Q: The target is L-2-amino-thiazoline-4-carboxylic acid hydrolase from Eubacteriales: MSSITNKASILDDEKANILRGAVGTRACWMALIYEEACKAGIGEEGEEIIRRAVRRYGQNQGADIKKALDDGNGSLDMEKFAQAFGSPVAVNAFEAEVTPEGEAKVDIEYHFCPLLKSWQDLGYDDETCMKLCDMAMEGDRNMAKGMGLGFELTDTIANGCPTCRMSFYKE

The starting design is a 64-residue minibinder: GQKSNSEILIERGEGMTKDELADLLKFYLVADDDQEKIDKINNASFDELIDILKKHAAMIAIYQ

The predicted pose of the binder on its target:
């Protein structure tokens, strides 16, 4: 039995459950592709291919966000970013807290991870869930890069923490 | 080159009916108890809904 605790508190929100399902399905495909690469004896190559794909997608998302939220001076409007990233459906899906820290930083805390839930439902052990989580975080790391921001990830539920904690910041 | 995520979403929205586009925008942008915003979306013209989509597409696309 896993030592990880990843349980949703918000169970009856139709929109949140739809978003959790969509995010979870993507997580399942990534995990199964990785598992098949490992069975074929090419797990390291498979992991790198997945990381490259996730990285490219994330960087494209970040570039889109920077273009959309430019303050008119080539700088990202961090307050608008926090408001948009904390949309009602996303907040409920991840049970998230999104907190701006002035114009320099946005702190994000997730109390539930639908990706991890999907990996746990597929029966992966804690060590594999940690690896899959790190692979998926290439998206967030590279979304930050696309926005021209630094990124910090201090806690993940997949590593046994109570919540995921990350920050996007101006350097 | 390759289209951005927001460009893909906008093109999809341009191919929707007014009611489909309104439902999409209410899903991502409007809390279920915000009747003022719900009414604003429901009463908007298709062109107004496209303008709203263009404004928010990059952030909506994160969850596509």
């Amino acid at each position: 039995m896993s030592s990880i605790t990843n349980k949703a508190s918000i169970l009856d929100d139709e929109k949140a459950n739809i978003l959790r399902g969509a995010v979870g399905t993507r997580a399942c495909w990534m995990a199964l592709i990785y598992e098949e690469a490992c069975k074929a004896g090419i797990g390291e190559e498979g992991e790198e291919i997945i990381r490259r794909a996730v990285r490219r997608y994330g960087q494209n998302q970040g570039a889109d966000i920077k273009k959309a939220l430019d303050d008119g001076n080539g700088s990202l409007d961090m307050e608008k970013f926090a408001q948009a990233f904390g949309s009602p459906v996303a907040v409920n899906a991840f049970e998230a807290e999104v907190t701006p820290e002035g114009e320099a930083k946005v702190d994000i805390e997730y109390h539930f991870c639908p990706l991890l839930k999907s990996w746990q439902d597929l029966g992966y052990d804690d060590e594999t869930c940690m690896k899959l989580c790190d692979m998926a975080m290439e998206g967030d790391r590279n979304m930050a890069k696309g926005m021209g921001l630094g990124f910090e990830l201090t806690d993940t539920i997949a590593n046994g923490c109570p919540t995921c904690r990350m920050s996007f910041y101006k350097e | 080159g390759q289209k951005s995520n927001s460009e893909i979403l906008i093109e999809r929205g341009e191919g929707m009916t007014k009611d489909e586009l309104a439902d999409l925008l209410k899903f991502y942008l409007v809390a279920d108890d915000d009747q003022e915003k719900i009414d604003k979306i429901n009463n908007a013209s298709f062109d107004e809904l496209i303008d709203i989509l263009k404004k928010h597409a990059a952030m909506i696309a994160i969850y596509q």

What does the site look like?

A: It is mostly helical. Target Ile65, Leu69, Phe81, Ala84 and Phe85 form a hydrophobic patch facing the binder's fourth helix. Target Lys15, Ile18 and Pro88 meet the second helix and the following loop, while target Tyr57 and Asp64 meet the binder's N-terminal end. All structures and outcomes here are a model's predictions, not laboratory measurements.

Q: Each round edits the best design so far, the parent. What comes of K55E with M59F?

A: Predicted binding is improved, and both edits carry forward. In the binder's fourth helix, Phe59 keeps methionine's contacts with target Ile65, Phe81, Ala84 and Phe85 and adds Leu69, although binder Ile62 loses target Ile65. Glu55 grazes target Ala68, where lysine had no lasting partner. The aromatic ring may fill the hydrophobic patch better, but neither edit is tested alone.

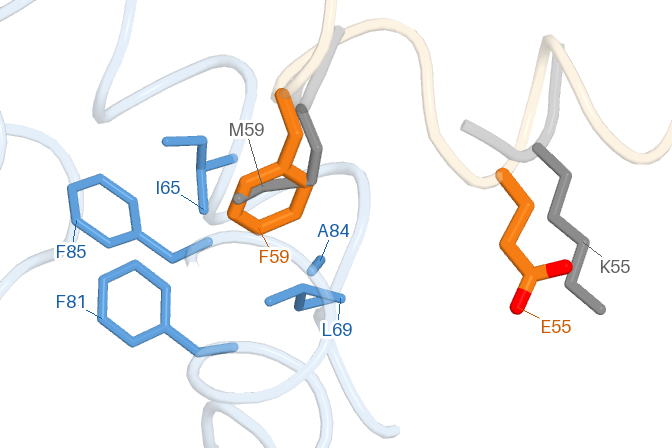
M59F and K55E with target Ile65, Leu69, Phe81, Ala84 and Phe85, showing old side chains in gray, new ones in orange and target residues in blue. Throughout, dashed lines are the polar contacts of just the one model drawn; a bond that most other predictions lack is treated as absent in the text.

Q: How about K26G and D32S?

A: The modelled interaction gets much weaker. Gly26, in the second helix, preserves the backbone hydrogen bond to target Lys15. In the following loop, Ser32 replaces a like-charge approach to target Asp13 with a hydrogen bond, but gives up aspartate's salt bridge to Lys15. Backbone bonds to target Ser87 and Arg26 also disappear. The missing bridge could be responsible, as could glycine loosening the helix.

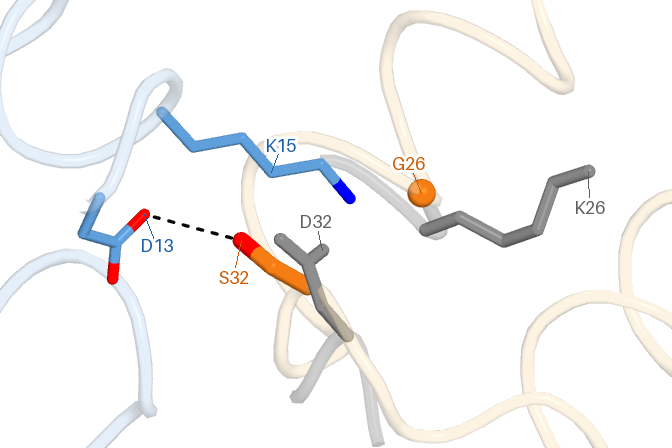
D32S and K26G beside target Asp13 and Lys15.

Q: What happens with S4T, Q35K and I62A?

A: This design scores above the parent and replaces it. Near the N-terminus, Thr4 retains serine's hydrogen bond to target Asp64 and also rests against Asn60 and Asp64, plausibly through its extra methyl group. Ala62, in the fourth helix, gives up target Phe85 but keeps its backbone bond to Arg26. Position 35, in the third helix, stays off the interface. Elsewhere, binder His56 gains target Ala84, while Asn5, Ser6 and Phe59 lose some contact. The credit cannot be divided among the edits.

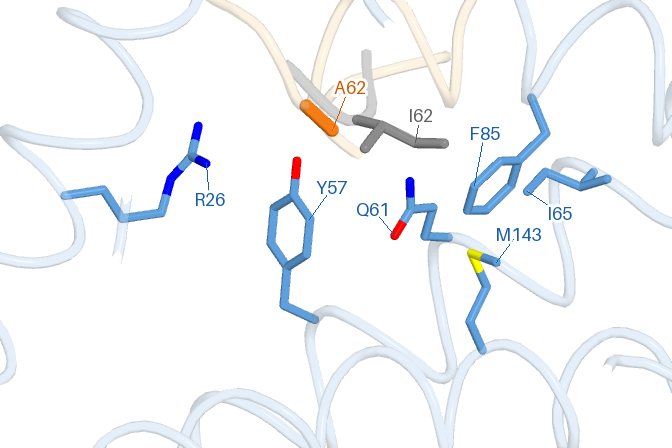
I62A amid target Arg26, Tyr57, Gln61, Ile65 and Phe85.

Q: And Q2D with F27E?

A: By the model, that variant is far less likely to bind. In the second helix, Phe27 lies against target Lys15 and Ile18 and bonds to Lys15 through its backbone. Glutamate only brushes them, and binder Ala31 loses target Pro88. Position 2 has no regular partner either way, so suspicion falls on putting a charge where a ring covered nonpolar surface, though Q2D may contribute.

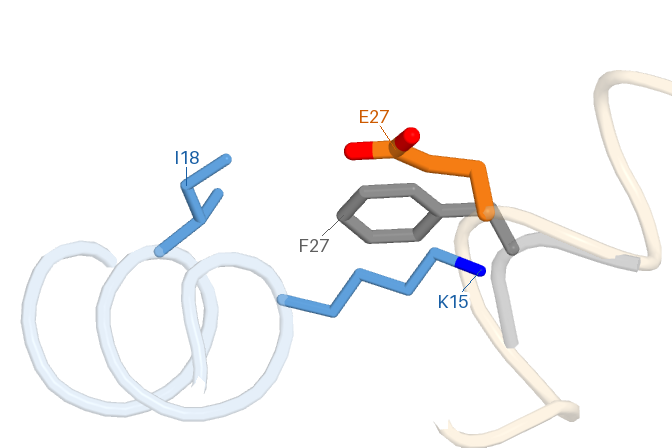
F27E next to target Lys15 and Ile18.

Q: What do F59I and Q64D do?

A: They are expected to reduce affinity greatly. Ile59 still reaches the hydrophobic patch, even adding target Leu69, and the binder's terminal Asp64 gains a backbone bond to target Arg26, which glutamine only skimmed. Despite other gains, the parent's salt bridge from Glu55 to target Lys80 goes, as does the His56 contact with target Ala84. Beta-branched isoleucine might seat the helix differently, but the new terminal charge could also matter.

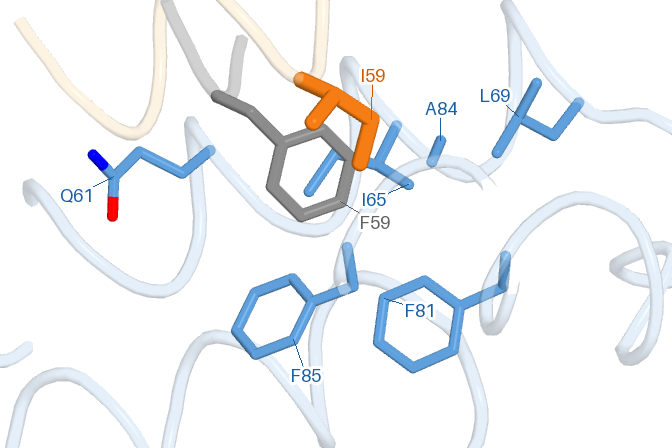
F59I facing target Gln61, Ile65, Leu69, Phe81, Ala84 and Phe85.

Q: What about F27L alone?

A: Predicted binding is sharply reduced. Leucine still touches target Lys15 but loses both the backbone bond to it and the contact with Ile18. Hydrophobicity alone seems insufficient here; the reach and flat face of phenylalanine probably let it span the two residues.

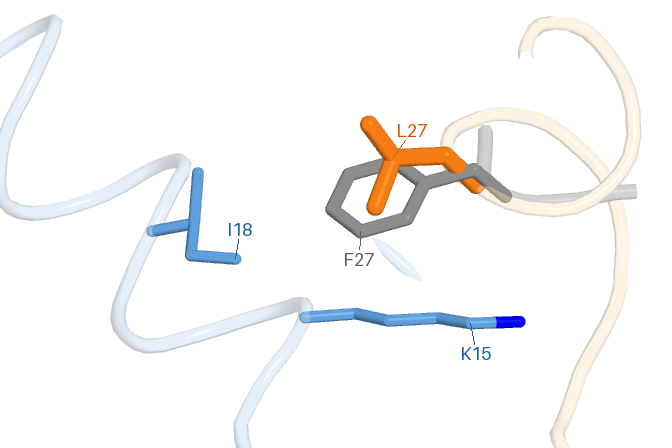
F27L with target Lys15 and Ile18.

Q: How does Q64V fare?

A: It scores below the parent. At the binder's C-terminus, glutamine lightly touches target Ala22 and Arg26, and valine only Arg26. Binder Ser6 also slips away from target Asp64. These marginal contacts do not clearly explain the drop.

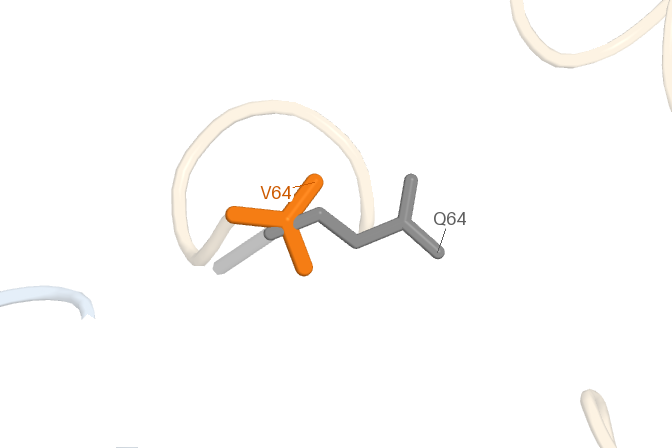
Q64V, with no target residue near enough to draw.

Q: What follows from N5K, S6Y and Y63Q together?

A: The design is much less likely to bind, by the model, which cannot place it reliably, so its contacts are unknown. In the parent's first helix, Asn5 grazes target Tyr57 and Ser6 sits against target Asp64. In its fourth, Tyr63 covers target Leu19 and Ala90. Crowding at position 6 or losing that aromatic cover could hurt, but no edit can be singled out.

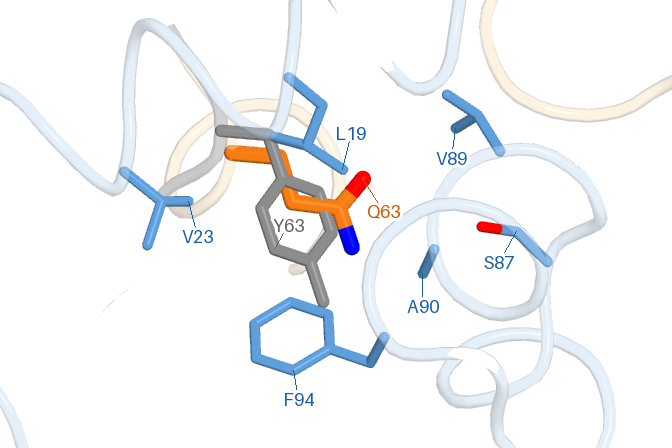
Y63Q among target Leu19, Val23, Val89, Ala90 and Phe94.

Q: What is the effect of Q2R?

A: The modelled interaction gets stronger, making this the new parent. Like glutamine, arginine finds no consistent target partner from the N-terminal loop, although binder Asn5 regains a hydrogen bond to target Tyr57. The benefit may be indirect; the contacts leave its cause open.

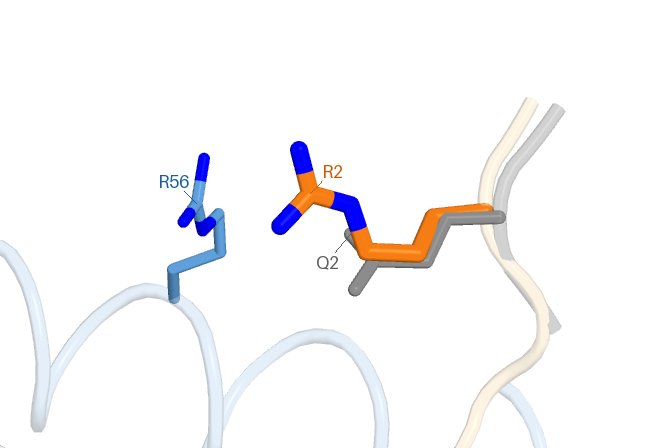
Q2R near target Arg56.

Q: And N5P?

A: It is expected to enhance affinity, and it is kept. Pro5 gives up asparagine's hydrogen bond to target Tyr57 while still leaning against that residue. Proline often suits the start of a helix and pairs well with aromatic rings, so a stiffer backbone may outweigh the lost bond.

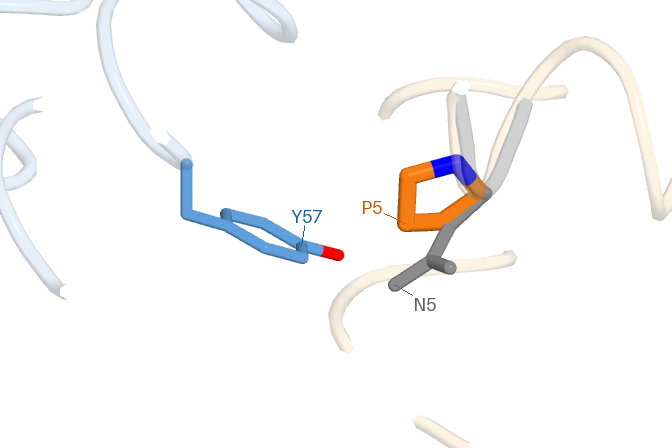
N5P beside target Tyr57.

Q: How does the round with F59G turn out?

A: Predicted binding falls steeply. Phe59 spans target Ile65, Leu69, Phe81, Ala84 and Phe85, whereas glycine scarcely reaches Ile65 and Ala84. Binder Tyr63 picks up target Phe85 and Ala58 picks up target Asp64, but the backbone bonds from binder Phe27 and Ala62 are lost. Removing the ring probably leaves the patch unfilled and may destabilize the helix too.

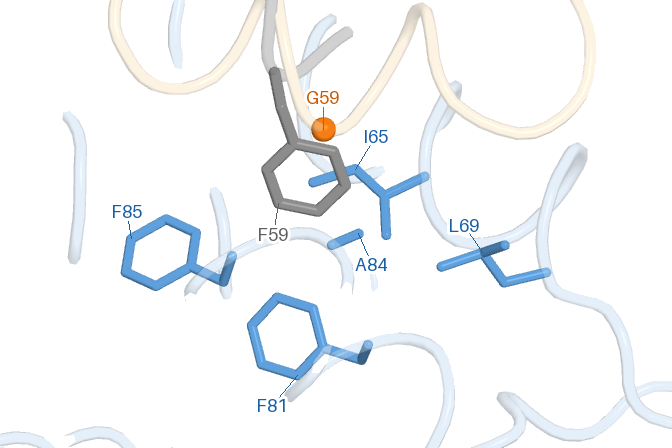
F59G opposite target Ile65, Leu69, Phe81, Ala84 and Phe85.

Q: What about K26T, F27L and A31Y?

A: That combination scores far below the parent. Thr26 keeps the backbone bond to target Lys15, and in the loop Tyr31 retains target Pro88 while adding a hydrogen bond to Asn92. However, Leu27 again loses target Ile18 and its bond to Lys15, and binder Asp32 loses its salt bridge. F27L alone was very costly, so it could be masking whatever the other edits do.

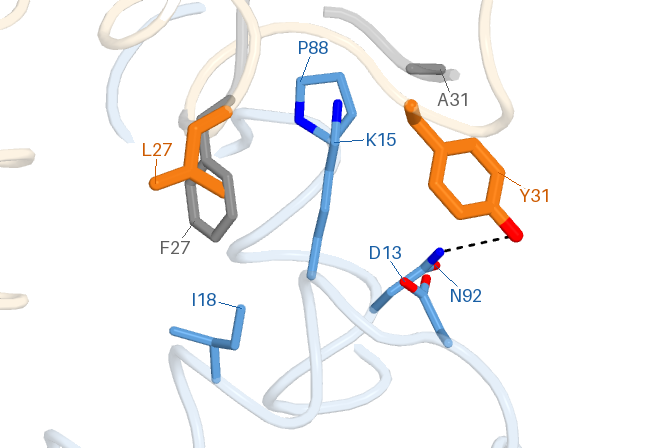
F27L and A31Y with target Asp13, Lys15, Ile18, Pro88 and Asn92.

Q: And F27W, A58N and A62Q?

A: The modelled interaction weakens greatly. Trp27 reproduces phenylalanine's contacts, and Gln62 keeps the backbone bond to target Arg26. In the fourth helix, Asn58 stays against target Ile65 but trades its backbone bond to Gln61 for simple contact. Binder Thr4, Pro5 and Lys26 lose interactions with target Asn60, Tyr57 and Lys15, respectively. Every edit adds bulk, so together they may nudge the binder out of place.

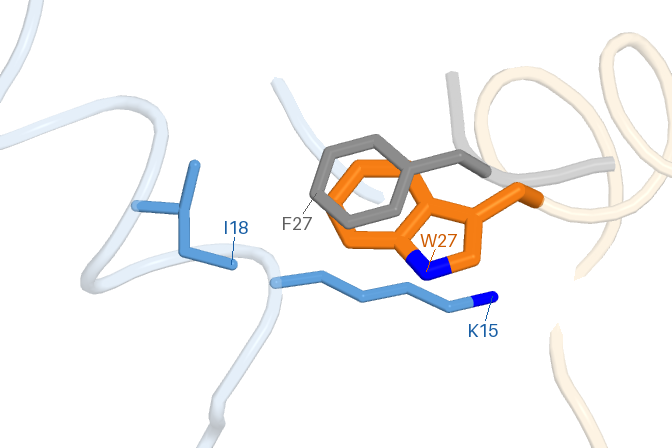
F27W alongside target Lys15 and Ile18.

Q: What does V30F do?

A: A large loss of affinity is predicted. This loop position makes the same backbone hydrogen bond to target Lys15 with either side chain, so the contacts offer no explanation. Perhaps the loop accommodates the larger ring poorly.

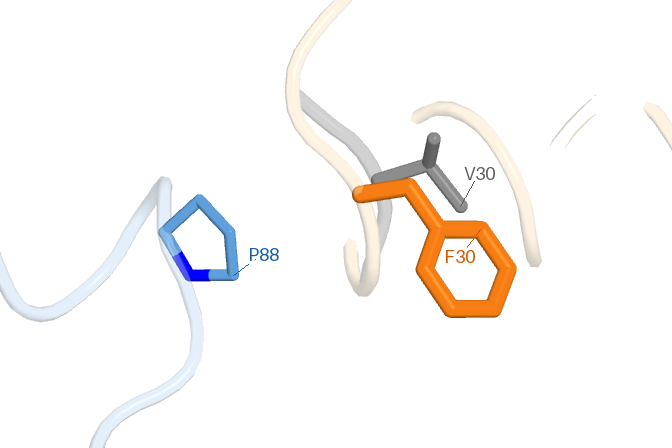
V30F near target Pro88.

Q: How about P5M?

A: Predicted binding is reduced. Methionine lies against target Tyr57 just as proline does. Since proline also outscores asparagine, its advantage probably comes from its shape or its restraint of the backbone.

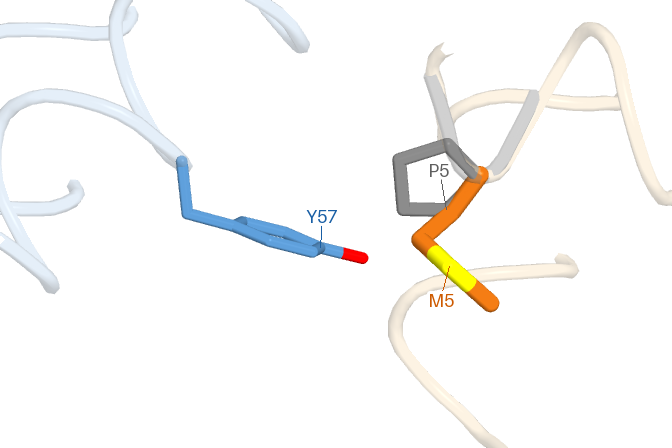
P5M next to target Tyr57.

Q: What happens with D32P?

A: By the model, the design becomes less likely to bind. Asp32 forms a salt bridge with target Lys15, while proline has no lasting contact. This single edit supports a role for the charge pair, although proline could also reshape the loop.

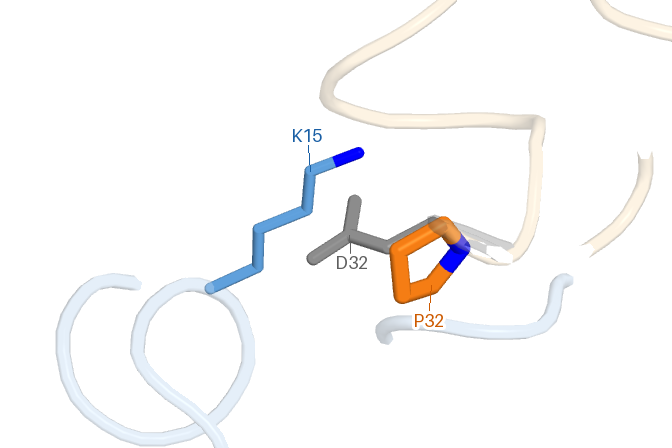
D32P beside target Lys15.

Q: And F27L, V30M and E55F?

A: The variant scores far below the parent, and its placement is too uncertain to read contacts from. In the parent, Phe27 and Val30 both hold target Lys15, while Glu55 touches target Leu69 and pairs with Lys80. Phenylalanine cannot make that salt bridge, but F27L might account for the drop by itself.

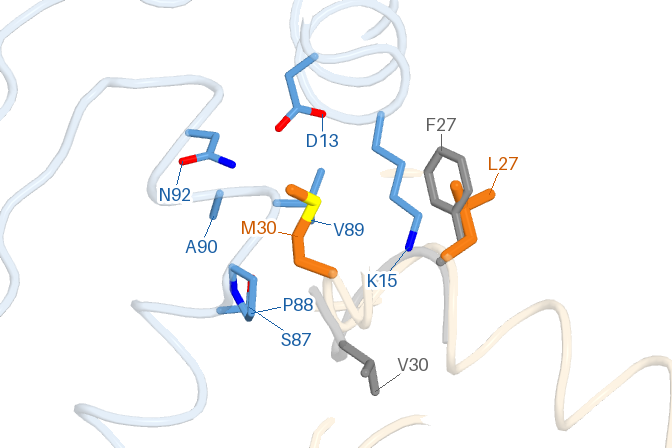
V30M and F27L laid onto the parent's pose, with target residues including Asp13, Lys15, Pro88 and Val89.

Q: Which design is best overall?

A: The one from the N5P round, carrying Q2R, S4T, N5P, Q35K, K55E, M59F and I62A. It scores far above the start, with a confidently predicted interface.

Its sequence is: GRKTPSEILIERGEGMTKDELADLLKFYLVADDDKEKIDKINNASFDELIDILKEHAAFIAAYQ

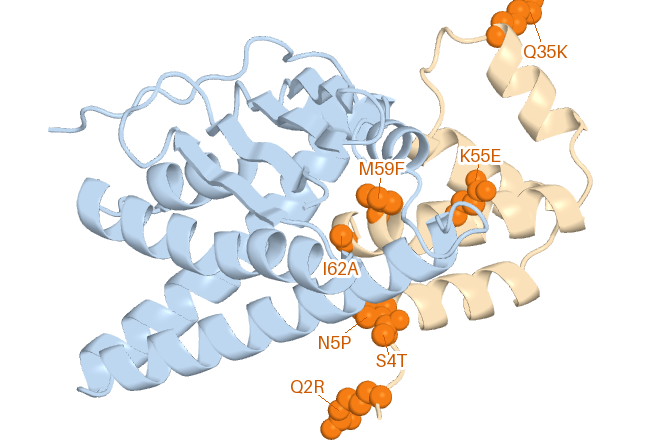
The whole final complex, with the target pale blue, the binder pale orange and side chains that differ from the start as orange spheres.

Q: So what does this target want from a binder?

A: The predictions favor two phenylalanine anchors: binder Phe59 in the hydrophobic patch around target Ile65, Phe81 and Phe85, and binder Phe27 across target Lys15 and Ile18. Binder Tyr63 adds cover over target Leu19 and Ala90, though its contribution is never isolated.

They also favor acidic partners for the target's lysines. Binder Asp32 pairs with Lys15, which is further held by the backbone at binder positions 26, 27 and 30. Binder Glu55 pairs with Lys80, on less direct evidence of benefit. Near the N-terminus, the model prefers Arg2, and Pro5 against target Tyr57. Binder Thr4 by target Asp64 and the small alanines at 58 and 62 appear to fit, but are judged only in combinations.

The changes to avoid, by these predictions, are shrinking either anchor, removing the acid at binder position 32, and placing a bulky ring at 30 or valine at 64. An added hydrogen bond is unlikely to make up for a lost anchor.